# Tuning a nanobody against SdhE

SdhE is a small assembly factor, here from Gammaproteobacteria, that helps attach FAD to succinate dehydrogenase. The site of interest spans a helical stretch of the protein, the tip of its N-terminus, and an acidic loop leading into another helix.

Target sequence: MSIRPEPSKLRWRCRRGTKELDTLTERYLDDHYAAASLAEQCAFAQLLELQDPELYKILTREHVPDDALVKSIVEKINQT

Starting nanobody: EVQLVESGGGLVQAGGSLRLSCVASGITDSMKMMAWYRQPPGNERDWVATIFYEFLNYADSVKGRFTVSRDNAKNTLYLQMNSLEPEDTATYYCWDFTNAIWGQGTLVTVSS

Predicted structure:
Amino acid sequence: MSIRPEPSKLRWRCRRGTKELDTLTERYLDDHYAAASLAEQCAFAQLLELQDPELYKILTREHVPDDALVKSIVEKINQT
Amino acid sequence: EVQLVESGGGLVQAGGSLRLSCVASGITDSMKMMAWYRQPPGNERDWVATIFYEFLNYADSVKGRFTVSRDNAKNTLYLQMNSLEPEDTATYYCWDFTNAIWGQGTLVTVSS
């Protein structure tokens, strides 16, 4: 039984209608998701369920929860 | 070793309510990231709700009807289910993101 989020479904959730959010979330999905641990993959899927204002604050480092999984995602998303 | 045990399932009529509990053992500090999933008969396990630090996330099908919460002193995750529908019939599982483990599940049956 697999809870590993399907990349195609996540890509759908990356389409927020905000160019910056779309770019940041799709970059993680393209560049980092496949190599991430199951826990990080699930955490990313949960970040995508947040409302746009909250997600934006997290991904742009305005407010990052003190959690190693979320910090890892934010760091990877902000790599060029 | 961490173990998760769900309880509170049963038979309820449509429109009714149930509260599920998931007790975690072997966890030393807090329950930072946990979720409820459900498996309807003959189907795959679907996501229901998550506590993710200070955030609460819900599947669209349960928003406004279900509430996830936790009591860190009791190491217990709850799912309050209101306005239940026959489509909510499933075995409900809790999931701990940190330890990547499932509970054994608790069956909820909603009759029309």
């Amino acid at each position: 039984m697999s809870i590993r989020p399907e990349p195609s479904k996540l890509r759908w959730r990356c389409r927020r209608g905000t160019k910056e959010l779309d770019t940041l979330t799709e970059r993680y999905l393209d560049d980092h998701y496949a190599a991430a641990s199951l826990a990080e993959q699930c955490a990313f899927a949960q970040l995508l369920e947040l409302q746009d204002p909250e997600l934006y604050k997290i991904l742009t480092r305005e407010h990052v929860p003190d959690d190693a999984l979320v910090k890892s995602i934010v760091e990877k998303i902000n790599q060029t | 070793e961490v173990q998760l045990v769900e309880s509170g399932g049963g038979l309820v009529q449509a429109g009714g309510s149930l509260r599920l509990s998931c007790v975690a053992s072997g966890i030393t500090d807090s329950m930072k990231m946990m979720a409820w999933y459900r498996q309807p008969p003959g189907n795959e396990r679907d996501w229901v709700a998550t506590i993710f630090y200070e955030f609460l996330n819900y599947a669209d099908s349960v928003k406004g009807r279900f509430t996830v919460s936790r009591d860190n002193a009791k190491n217990t995750l709850y799912l309050q289910m209101n306005s239940l529908e026959p489509e909510d019939t499933a075995t409900y599982y809790c999931w701990d993101f940190t330890n990547a483990i499932w509970g054994q599940g608790t069956l909820v049956t909603v009759s029309s």

Numbering runs sequentially along each chain, with no antibody scheme. All structures and changes in binding described here are computed, and none has been measured.

In the starting model, the binder's W47, T50, F52, N57 and F97 surround target Q46. The binder's Y53 lies along the target's P65, D66 and D67, while its Y37, W95 and W102 gather around target I3. Each mutant is built on the best design so far, the template, and compared with it.

## CDR3 and the acidic loop

Y53K with F97M leaves the binder's predicted hold on the target far looser, with no reliable bound arrangement. In the template, Y53 covers the acidic loop and hydrogen bonds to the backbone of target D66, while F97 rests against target C42 and Q46. Trading both rings for flexible chains may cost too much packing, even with lysine's charge suiting the loop.

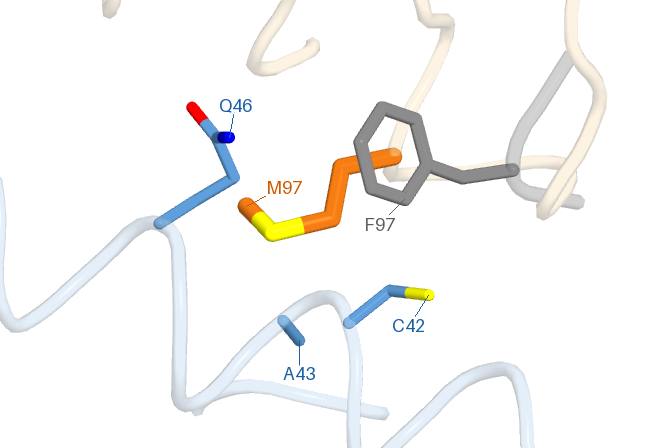
F97M near target C42, A43 and Q46, with the old side chain in gray, the new one in orange and target residues in blue. The close-ups each come from a single predicted structure, whose polar contacts are dashed; the description keeps to bonds found in a majority of the models.

For the T98D mutant, predicted binding improves. The contacts don't explain why: T98 makes no consistent contact with the target, and the new aspartate sits near target D67, where like charges should repel. This mutant becomes the template.

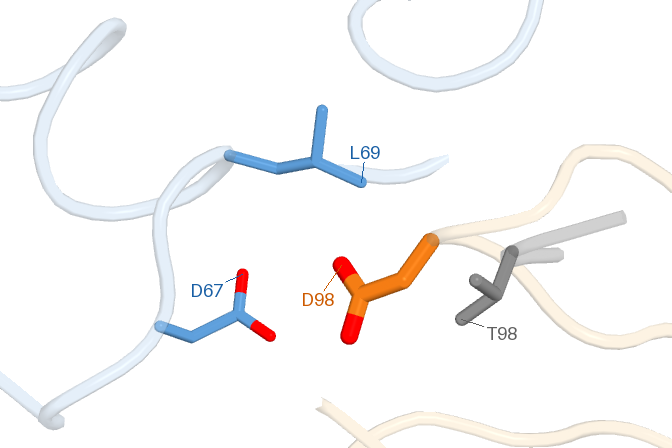
T98D with target D67 and L69.

## The side chains around target Q46

F52V, N57T and F97Y together make what is expected to be a much weaker binder, and the model cannot place it with confidence. The template's F52 contacts target L47 and L50, and its N57 hydrogen bonds to both the side chain and backbone of target Q46. Shorter replacements might not reach those partners, and tyrosine adds a hydroxyl near target C42 and A43. Any of these could be responsible.

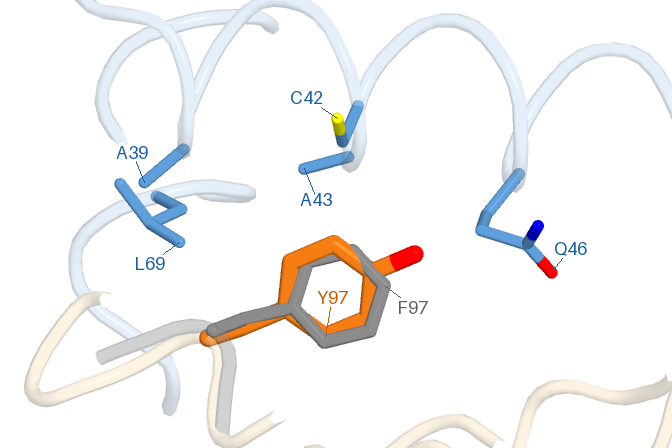
F97Y laid onto the template's pose, beside target A39, C42, A43, Q46 and L69.

If I had to sum up the prediction for Y53G, N57I and F97Y in a word, it'd be worse. Glycine gives up the tyrosine's hydrogen bonds to the acidic loop and only grazes target P65. I57 exchanges the hydrogen bonds to target Q46 for nonpolar contact with E49 and L50, and Y97 loses target A43. The binder's K32 and M33 pick up contacts with target D67, apparently too little to compensate.

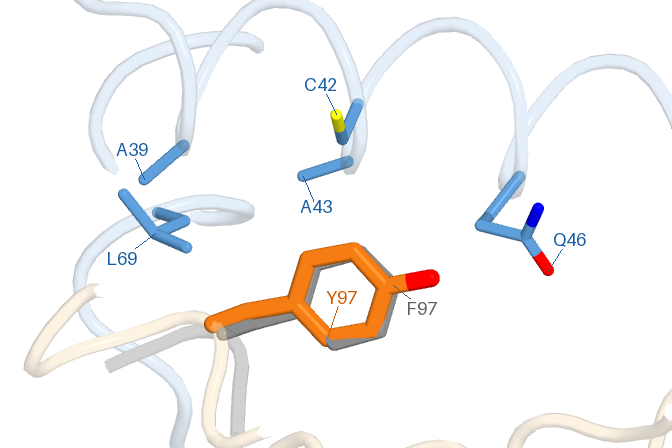
F97Y among target A39, C42, A43, Q46 and L69.

Computed against the template, F52Y, W95F and F97Y come out strongly negative for binding, with no dependable complex. W95 only brushes target L38, so it has little direct contact to lose. The new hydroxyls at 52 and 97 could be costly to bury against the target's helical surface, though that is only an inference.

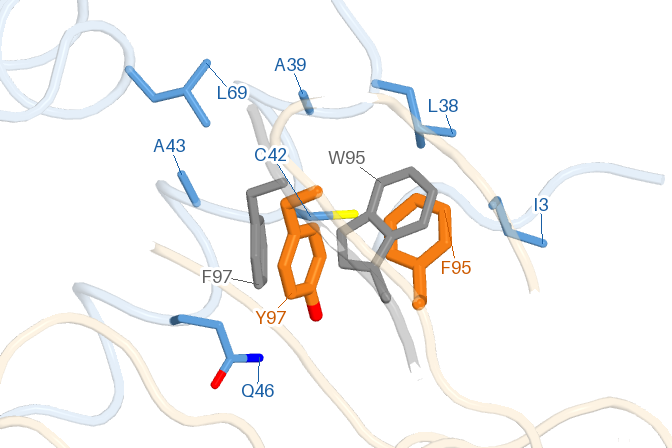
F97Y and W95F with target I3, L38, C42, A43 and Q46.

In the presence of M31L, N57T and D98T, modelled binding appears greatly diminished, and no trustworthy pose emerges. M31 has no lasting target contact, but this mutant also replaces the asparagine bonded to target Q46 and undoes the earlier gain at 98. Those two mutations are the likelier suspects.

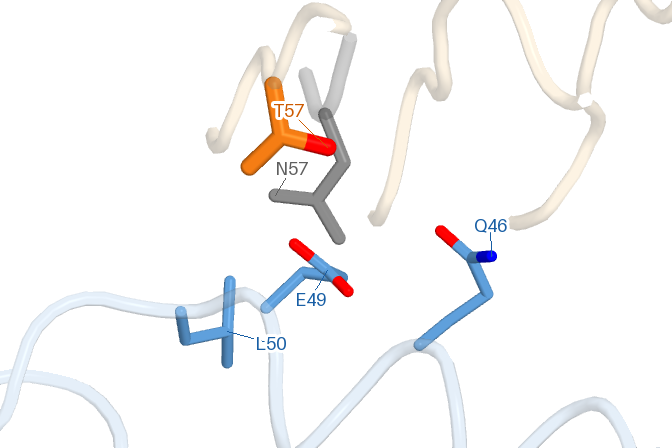
N57T beside target Q46, E49 and L50.

S30L, N57W and F97Y leave the computed grip much looser, again without a credible docking. S30 makes no regular contact with the target. Tryptophan may be too bulky where N57 meets target Q46 and E49. F97Y has now appeared repeatedly in losing mutants, but always in company, so its own effect is unknown.

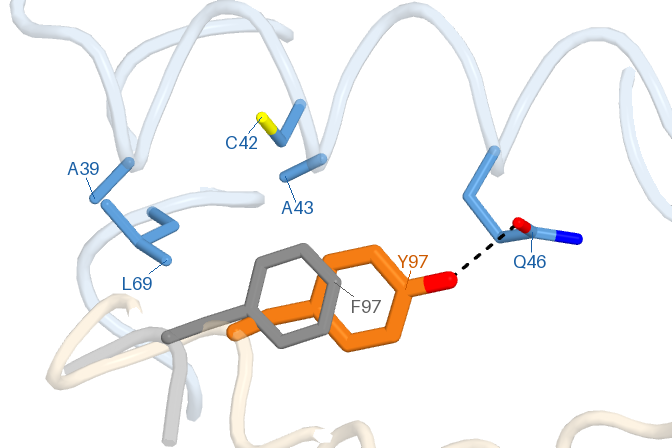
F97Y in the neighborhood of target A39, C42, A43, Q46 and L69.

For the mutant with F52Y and N57D, binding probably deteriorates sharply, as the model finds no convincing fit. Aspartate lacks asparagine's hydrogen-bond donor and would bring a negative charge close to target E49. Tyrosine would add a polar group where F52 meets the target's L47 and L50.

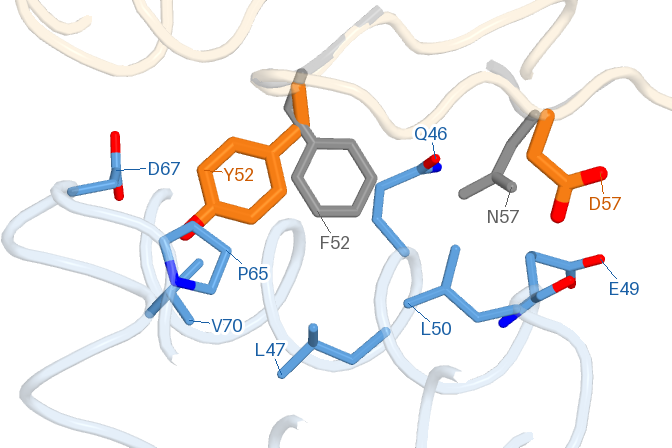
N57D and F52Y laid onto the template's pose, near target Q46, L47, E49 and L50.

## CDR2 between helix and loop

F52L with Y53L gives a binder predicted to be stronger. L52 keeps target L47 and L50 and also reaches Q46. L53 loses the tyrosine's backbone hydrogen bonds and only skims the target's loop and V70. Meanwhile, the binder's M33 moves from target A43 to D67 and V70, and its W95 gains target A39. Smaller hydrophobic side chains may let the surfaces settle together, although neither mutation can claim the credit alone. Both join D98 in the template.

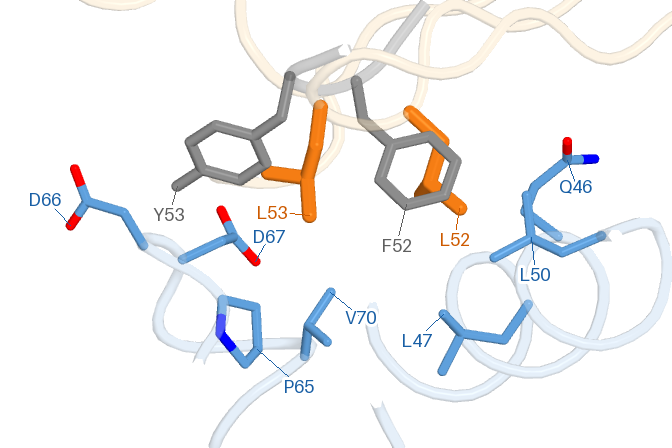
F52L and Y53L with target Q46, L47, L50, P65, D66, D67 and V70.

In a word, the forecast for N57I alone is worse. Isoleucine lies against target E49 and L50, but its side chain cannot replace the asparagine's hydrogen bonds to target Q46. The binder's W47 gains a hydrogen bond to that glutamine, while its W95 loses target A39. In this pose, the polar contacts at 57 seem worth more than the added hydrophobic surface.

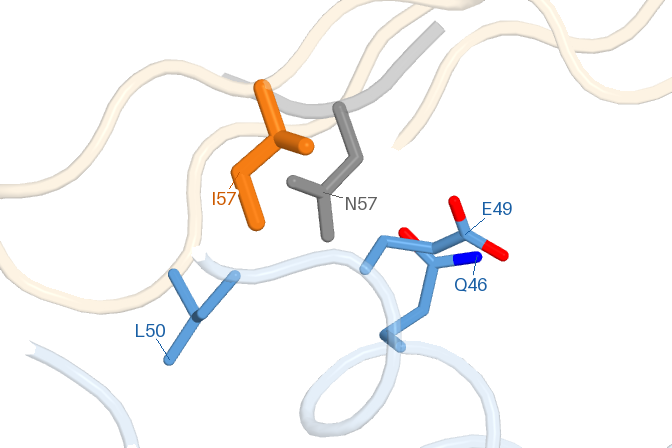
N57I next to target Q46, E49 and L50.

The calculation for L53H with E54M is heavily negative for binding and yields no reliable placement. L53 touches the acidic loop only lightly, whereas the binder's E54 hydrogen bonds to target H63, which methionine is poorly equipped to do. Losing that bond, or fitting a polar ring at 53, could account for the drop.

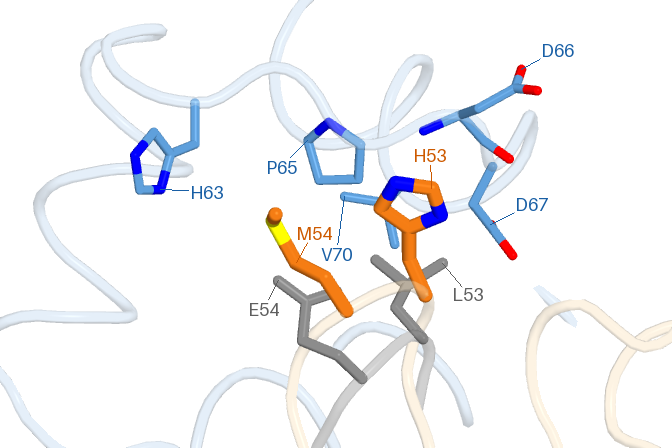
L53H and E54M with target H63, P65, D66, D67 and V70.

## CDR1 and its neighbors across the site

With M33H and F97T present, predicted binding appears drastically reduced, and the binder has no well-defined position. In the template, M33 leans on target D67 and V70, and F97 covers target C42, A43 and Q46. Making both more polar at once may remove too much hydrophobic support from this pose.

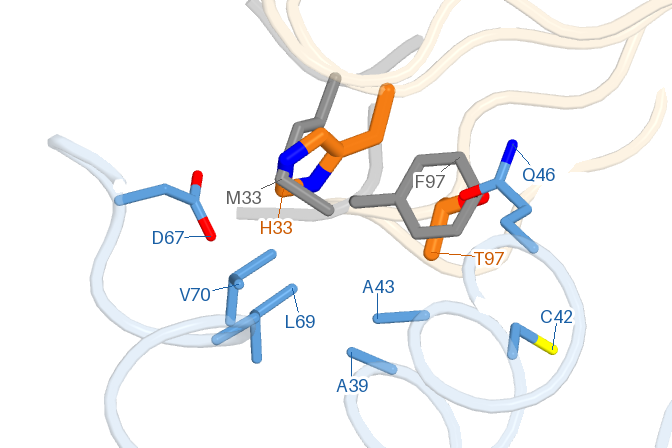
M33H and F97T with target C42, A43, Q46, D67 and V70.

M33H, L53G and N57I together leave the modelled hold tighter than the template's. The binder shifts on the target. H33 hydrogen bonds to target D67 and touches L69, G53 just grazes target D67, and I57 lies across target Q46, E49 and L50. The binder's L52 leaves target Q46 and gains A43 and V70, and its E54 finds the backbone of target D66. The salt bridge from binder K32 to target D66 is lost, as is the contact from binder R45 to target I3.

Each of these substitutions has appeared in a losing mutant, and N57I loses on its own. Perhaps removing the side chain at 53 allows a pose in which histidine and isoleucine both fit. All three carry forward into the template.

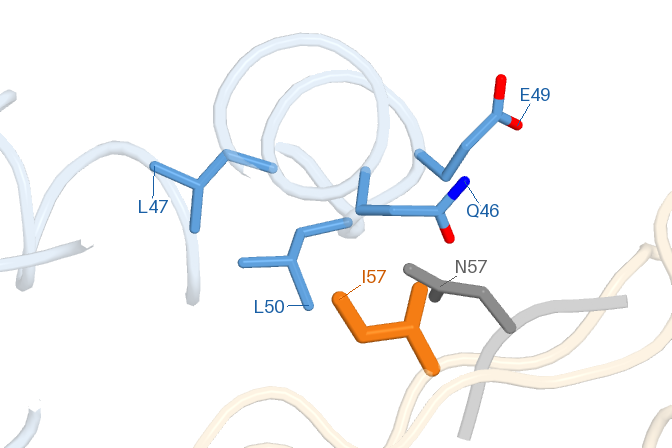
N57I with target Q46, L47, E49 and L50.

For F97T alone, binding probably persists about unchanged. Threonine keeps target A39 and C42 but no longer reaches A43 or Q46. The ring therefore seems dispensable in this pose, even though the same H33 and T97 pairing fares badly on the previous template. F97 stays.

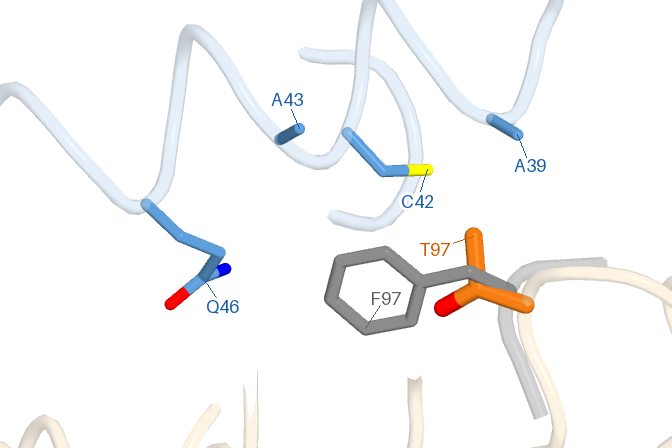
F97T facing target A39, C42, A43 and Q46.

## The target's N-terminus and the edge of the interface

W95F with F97T leaves what is predicted to be an equally good binder. F95 touches target I3 as the tryptophan does, and T97 again keeps only target A39 and C42. The binder's D46 and W47 form hydrogen bonds to the backbone of target M1, and its L52 reaches target L69, with no net benefit. The template is unchanged.

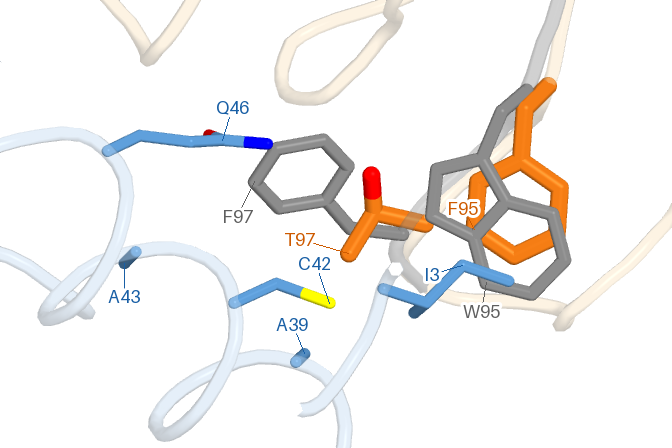
W95F and F97T with target I3, A39, C42, A43 and Q46.

My one word for the computed effect of M31L would be neutral. Neither methionine nor leucine makes sustained contact with the target, so there is presumably little to gain or lose. M31 is retained.

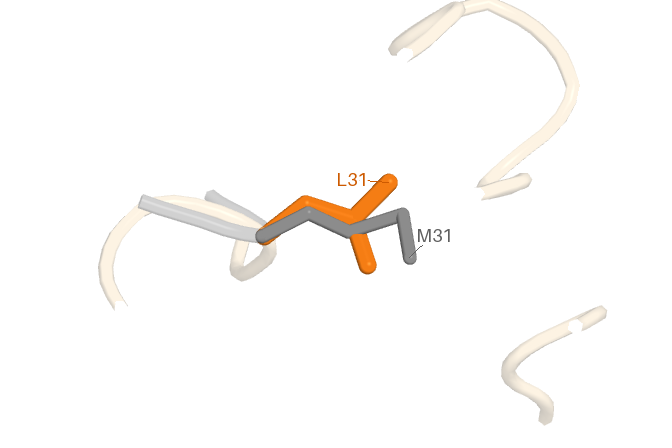
M31L, with no target residue close enough to be drawn.

## What the SdhE surface asks for

The best design carries M33H, F52L, Y53G, N57I and T98D. It is predicted to bind far better than the starting nanobody, with moderate confidence in the modelled interface.

Final nanobody: EVQLVESGGGLVQAGGSLRLSCVASGITDSMKHMAWYRQPPGNERDWVATILGEFLIYADSVKGRFTVSRDNAKNTLYLQMNSLEPEDTATYYCWDFDNAIWGQGTLVTVSS

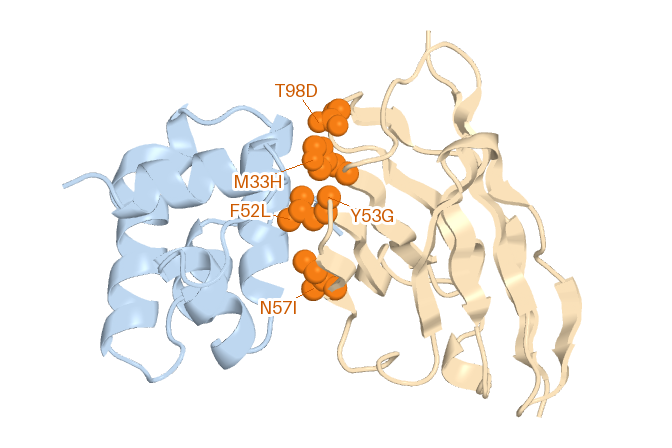
The final complex, with the target in pale blue, the binder in pale orange and side chains that differ from the start as orange spheres.

The predictions favor a binder that surrounds target Q46 with both hydrogen bonds and nonpolar surface. Binder W47 and T50 supply the bonds, and I57 and F97 supply packing. Leucine at 52 suits the target's A43, L47 and V70, while binder F55 covers target I58, P65 and V70. Aromatics at binder positions 37, 95 and 102 enclose target I3. In the final pose, phenylalanine at 95 and threonine at 97 are also tolerated.

At the acidic loop, the models favor histidine at 33 bonding to target D67, glycine at 53, and glutamate at 54 bonding to the loop's backbone. Aspartate at 98 also helps, for no evident reason. H33, G53 and I57 are best treated as a set, since before the pose shifts, asparagine is the better choice at 57.

The predictions discourage combinations with tyrosine at 52 or 97, valine at 52, lysine or histidine at 53, methionine at 54 or 97, or threonine, aspartate or tryptophan at 57. None of those is tested alone, so the caution applies to the combinations more firmly than to any single residue.